Designing a minibinder against an Albugo protein

How does a small protein grip a helical surface crowded with negative charge? This site on AlNc14C3G490, from Albugo, mixes glutamates with patches of leucine, isoleucine and tyrosine. Covering nonpolar patches is generally favorable, but taking water away from the neighboring carboxylates has a cost.

Target sequence: MPTDSELLKVAALMVMRAKAIQNRLLTVQNSIRCESLEIEILEEETLNSENRLREIEIYIVEVQEDMDACHSGMTYQEYSSELRELQAERHGELDLLQQSFLMRKSHEEKKRELEVNEASLQTNLKELHMQCCNLWDWVSQTSQHAITPPLKCL

Starting binder, 88 residues in four helices: SVTPARREAYRRALRSVESPGERNAVRREFRRAGSSFSPGDRLRLRELLRQLLREELGRGGSPEQAARSFREFLATASDEELEEFIRS

Every structure and every effect on binding described here is computed rather than measured. Each round mutates the incumbent, the best binder so far, and only improvements are carried forward.

Problem 1. What happens when Arg27 to Met and Phe30 to Tyr are combined in helix 2?

Solution. Predicted affinity falls sharply, and the complex can no longer be modelled reliably. Arg27 had a salt bridge to target Asp66, while Phe30 only grazed target Tyr59. The lost charge is a plausible cause, though either mutation could contribute.

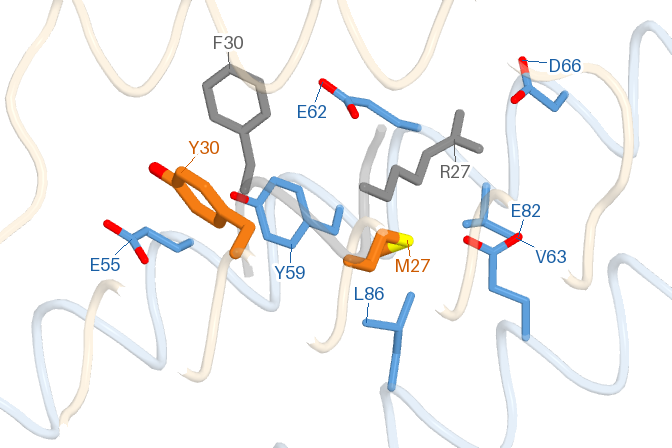
Arg27 to Met and Phe30 to Tyr near target Tyr59, Glu62 and Asp66, with old side chains gray, new ones orange and target residues blue. Throughout, dashed lines are the polar contacts of just the one model drawn; some don't hold up in repeat predictions, and the text doesn't count them.

Problem 2. How does Asn24 to Ile fare in helix 2?

Solution. Predicted affinity rises, giving a new incumbent. Isoleucine keeps asparagine's packing against target Tyr79 and Glu82 and adds Glu78, probably suiting the ring and the glutamates' carbon stems. Binder Arg27 also gains a salt bridge to target Glu82.

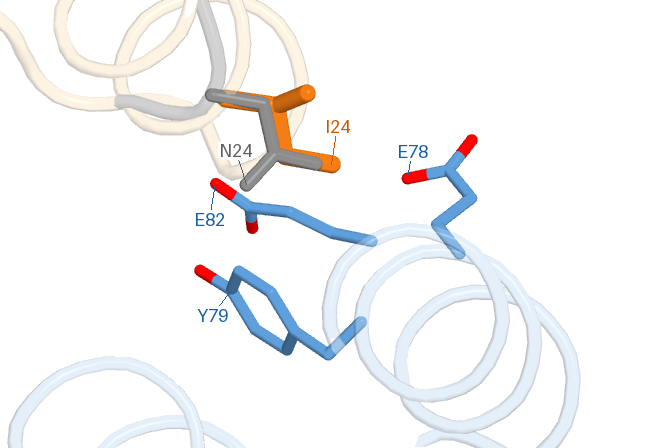
Asn24 to Ile beside target Glu78, Tyr79 and Glu82.

Problem 3. What about Phe30 to Ile and Arg31 to Val in helix 2, with Leu49 to Asn in helix 3?

Solution. A large fall in predicted affinity follows, with no trustworthy binding arrangement. Arg31 had paired with target Glu85 and Glu89, and Leu49 had covered target Ile41. Charge and nonpolar surface go together, so their effects cannot be separated.

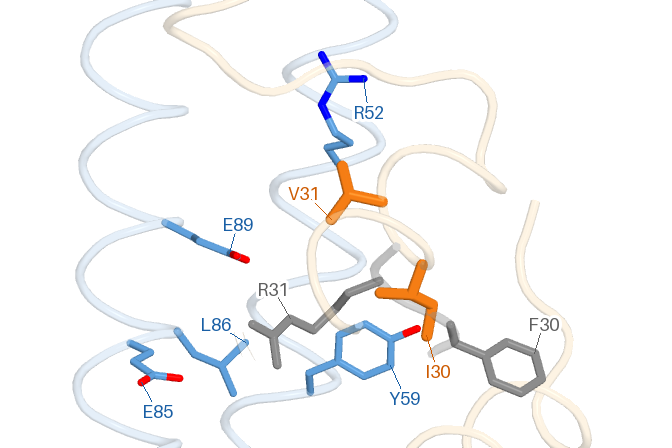
Arg31 to Val and Phe30 to Ile near target Tyr59, Glu85 and Glu89.

Problem 4. Suppose helix 2 takes Gly34 to Asn, and helix 3 takes Arg50 to Gln and Leu53 to Met?

Solution. Predicted affinity rises, and all three join the incumbent. Gln50 replaces a salt bridge to target Glu38 with a hydrogen bond, and Met53 reaches beyond target Leu37 to Glu38 and Ile41. Asn34 has no lasting partner. Elsewhere, binder Arg27 now pairs with target Glu62, and binder Phe30 rests against target Tyr59. No single mutation can take the credit.

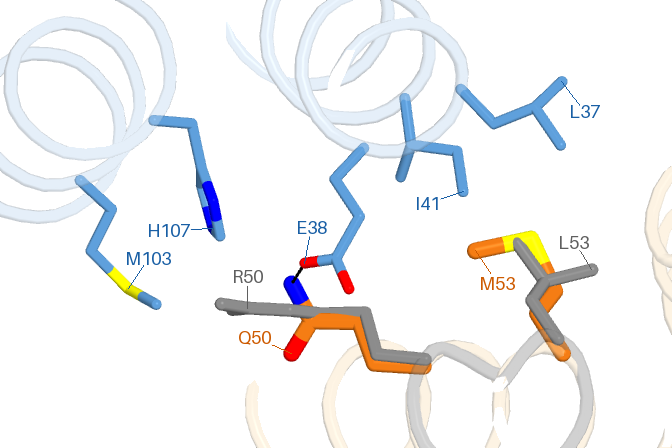
Arg50 to Gln and Leu53 to Met beside target Leu37, Glu38 and Ile41.

Problem 5. What does Arg27 to Phe do alone?

Solution. Predicted affinity falls steeply. The ring lies against target Tyr59, Glu62, Val63 and Tyr79, but arginine's salt bridges to Glu62, Asp66 and Glu82 vanish. Packing apparently cannot replace a positive charge among these acids.

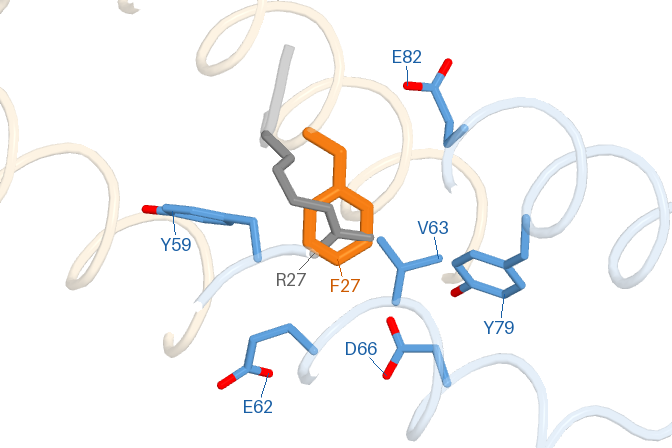
Arg27 to Phe among target Tyr59, Glu62, Asp66 and Glu82.

Problem 6. What follows from Glu29 to Ser in helix 2 and Ser35 to Phe in the next loop?

Solution. Predicted affinity falls. Position 29 has no stable contact either way. Phe35 exchanges a hydrogen bond to target Arg52 for packing against Arg52 and Ile56, and the contacts that binder Arg27 and Phe30 gained in round 4 disappear.

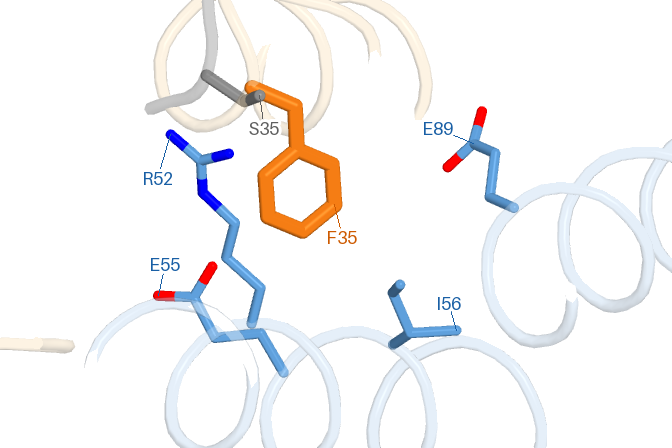
Ser35 to Phe near target Arg52 and Ile56.

Problem 7. And Arg7 to Asp in helix 1, with Pro39 to Phe in helix 3?

Solution. The pair lowers predicted affinity. Asp7 gives up a salt bridge to target Glu55. Proline had nestled against target Gly92, Glu93 and Leu96, whereas phenylalanine meets Leu96 and Gln99, perhaps being too bulky for the original spot.

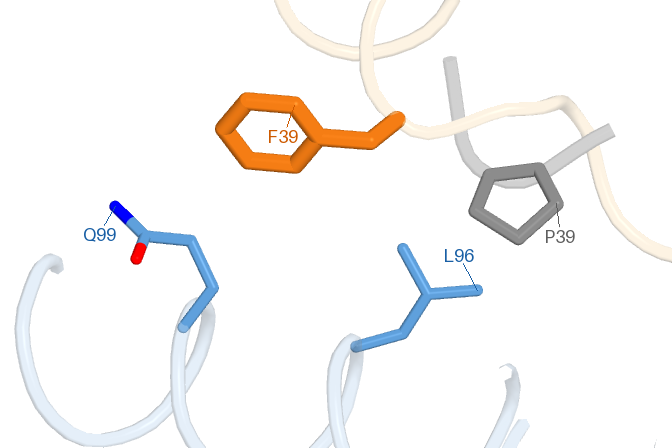
Pro39 to Phe near target Leu96 and Gln99, with the old binder laid onto the new pose.

Problem 8. What comes of Pro20 to Ala in helix 2, plus the loop mutations Ser35 to Phe and Phe37 to Ile?

Solution. Predicted affinity falls. Ala20 keeps target Tyr79 but loses Thr75. Phe35 again forfeits the hydrogen bond to target Arg52, and Ile37 loses a glancing contact with it. The parallel with round 6 casts suspicion on Phe35 without isolating it.

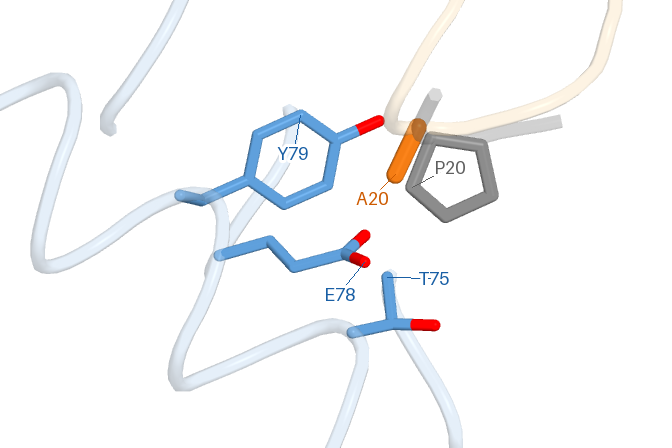
Pro20 to Ala beside target Thr75 and Tyr79.

Problem 9. How does the design respond to Leu57 to Pro in helix 3?

Solution. Its predicted affinity falls. Leucine's contact with target Asn30 is lost, as are binder Arg46's contacts with target Glu45 and Met103. Proline lacks a backbone amide hydrogen and may distort the helix.

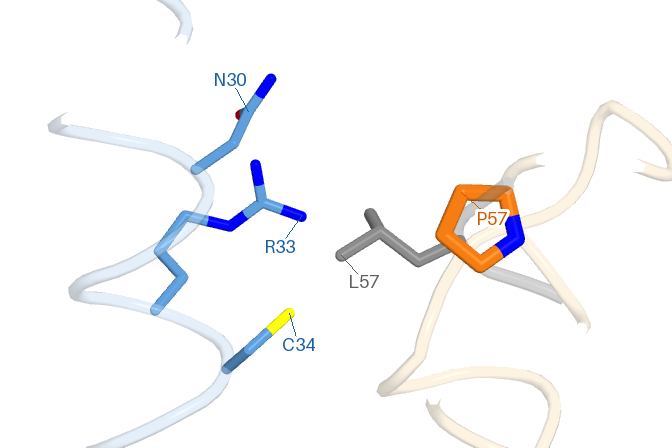
Leu57 to Pro near target Asn30 and Cys34.

Problem 10. What is the effect of Asn34 to Leu in helix 2?

Solution. Predicted affinity falls. Leucine finds a partner in target Glu55, where asparagine had none, but binder Arg27 loses its bridge to target Glu62 and binder Phe30 leaves target Tyr59. The new contact seems to come at the expense of better ones.

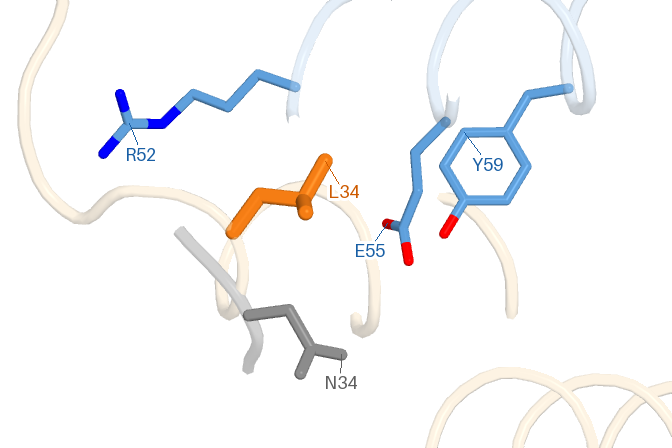
Asn34 to Leu near target Arg52, Glu55 and Tyr59.

Problem 11. What if Arg11 to Gln in helix 1, Glu18 to Asp in the following loop and Pro20 to Ala arrive together?

Solution. Predicted affinity is about level, so the incumbent stays. Gln11 gains a hydrogen bond to target Glu62, position 18 remains unengaged, and Ala20 loses target Thr75. These effects may be small or may cancel.

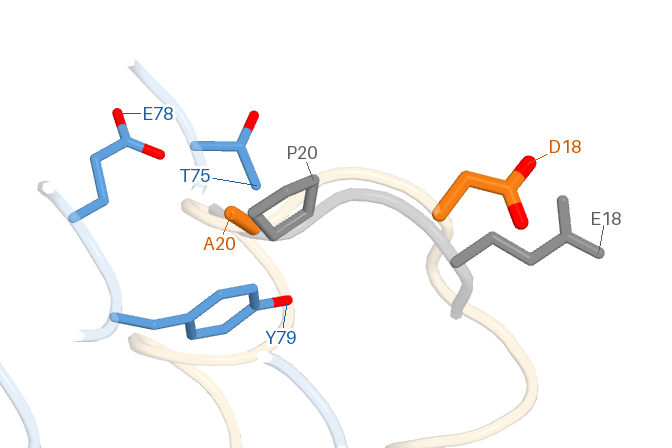
Pro20 to Ala and Glu18 to Asp, with target Thr75, Glu78 and Tyr79.

Problem 12. What does Pro20 to Ala do by itself?

Solution. Predicted affinity hardly moves, and proline is retained. Alanine still meets target Tyr79, so the Thr75 contact looks dispensable. This points to the loop mutations as the trouble in round 8.

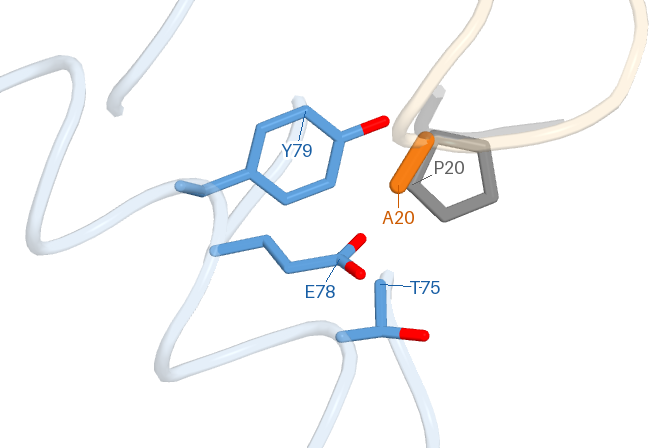
Pro20 to Ala near target Thr75, Glu78 and Tyr79.

Problem 13. How about Pro63 to Phe in helix 4?

Solution. Here predicted affinity falls. The contact shifts from target Leu37 to Cys34, and binder Leu57 parts from target Asn30. The larger ring may unsettle this end of the interface.

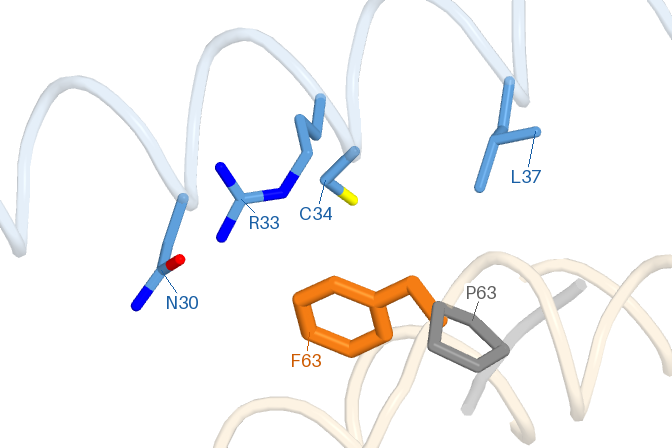
Pro63 to Phe near target Cys34 and Leu37.

Problem 14. What happens with Leu43 to Ala and Leu57 to Ala in helix 3?

Solution. Predicted affinity rises, and this design becomes the incumbent. The leucines had rested against target Gln99 and Asn30, respectively. Ala43 only brushes target Glu45 and Leu96, and Ala57 target Cys34. The contacts do not explain the gain.

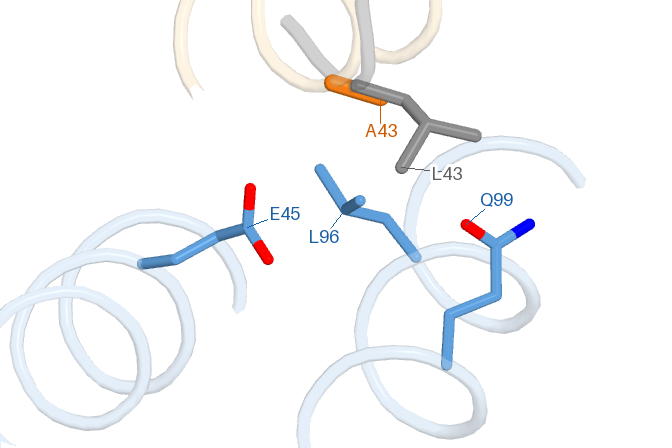
Leu43 to Ala near target Glu45, Leu96 and Gln99.

Problem 15. Where do Arg27 to Tyr in helix 2 and Arg54 to Tyr in helix 3 lead?

Solution. Predicted affinity falls a long way, leaving no dependable model of the complex. Arg27 had bridged target Glu62, Asp66 and Glu82, and Arg54 had paired with target Glu38. Neutral tyrosines cannot form such pairs, a likely echo of round 5.

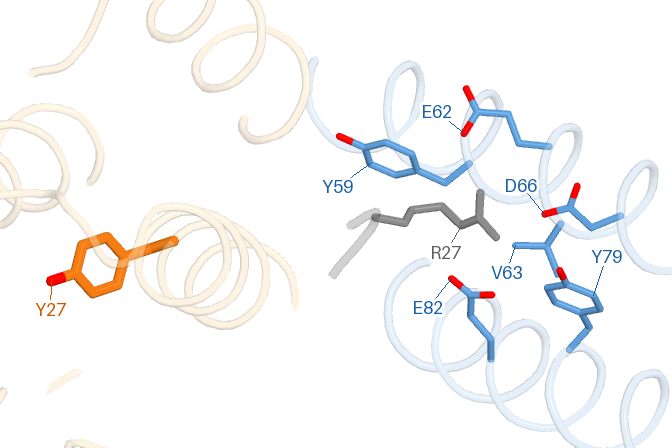
Arg27 to Tyr near target Glu62, Asp66 and Glu82, with the variant laid onto the earlier design's pose.

Problem 16. What results from Leu14 to Glu, Pro20 to Val and Leu49 to Lys, in helices 1, 2 and 3?

Solution. The fall in predicted affinity is large. Val20 adds contact with target Glu78, and Lys49 still meets target Ile41. Where leucine had skimmed target Glu62, however, Glu14 brings negative charge close to target Glu62 and Asp66, and binder Arg27 loses its bridge to the former. Repulsion is a reasonable suspect, though it is not isolated.

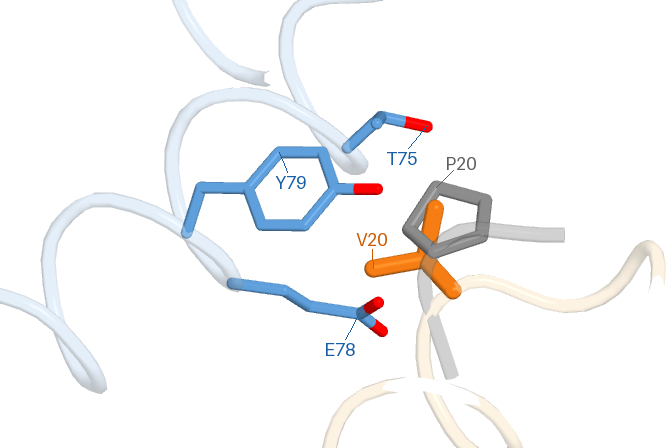
Pro20 to Val beside target Thr75, Glu78 and Tyr79.

Problem 17. What about Ser1 to Tyr at the amino terminus, with Ala57 to Met in helix 3?

Solution. Predicted affinity falls. Position 1 has no persistent contact before or after, and Met57 turns a light touch on target Cys34 into fuller packing. These contacts offer no clear reason for the loss.

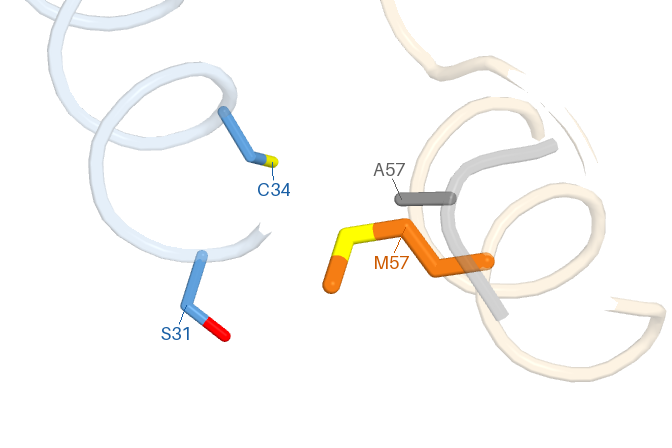
Ala57 to Met near target Ser31 and Cys34.

The best design is the incumbent from round 14, with predicted affinity far above the start and a confidently modelled interface. It carries Asn24 to Ile, Gly34 to Asn, Leu43 to Ala, Arg50 to Gln, Leu53 to Met and Leu57 to Ala.

Final sequence: SVTPARREAYRRALRSVESPGERIAVRREFRRANSSFSPGDRARLRELLQQLMREEAGRGGSPEQAARSFREFLATASDEELEEFIRS

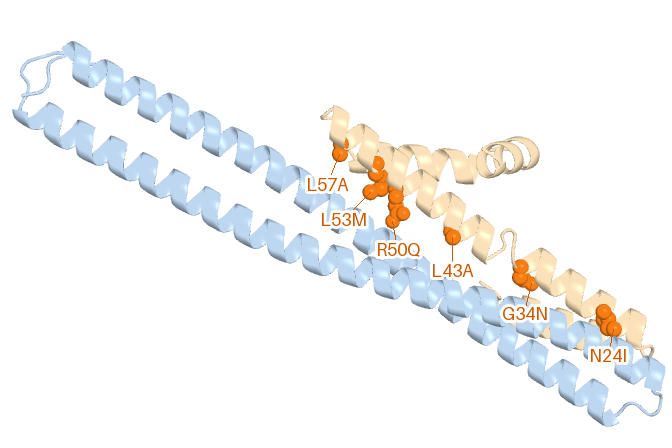
The final complex, with the target pale blue, the binder pale orange and side chains that differ from the start as orange spheres.

What, then, does this target want? Above all, the predictions favor arginine at binder position 27, among target Glu62, Asp66 and Glu82. Binder arginines 7, 31 and 54 pair with other acids, though none was mutated alone. Nonpolar packing accompanies these charges: binder Ile24 against target Tyr79 has the clearest support, joined by binder Phe30 on target Tyr59 and binder Leu49 and Met53 on target Ile41. The favored binder also keeps hydrogen bonds through Ser35 and Gln50, and compact residues at 39, 43, 57 and 63.

The predictions disfavor removing the charge at binder position 27 or putting proline at 57. They probably also disfavor an acid at 14 and bulky nonpolar groups at 34, 35, 39 or 63, where new packing comes with the loss of existing contacts.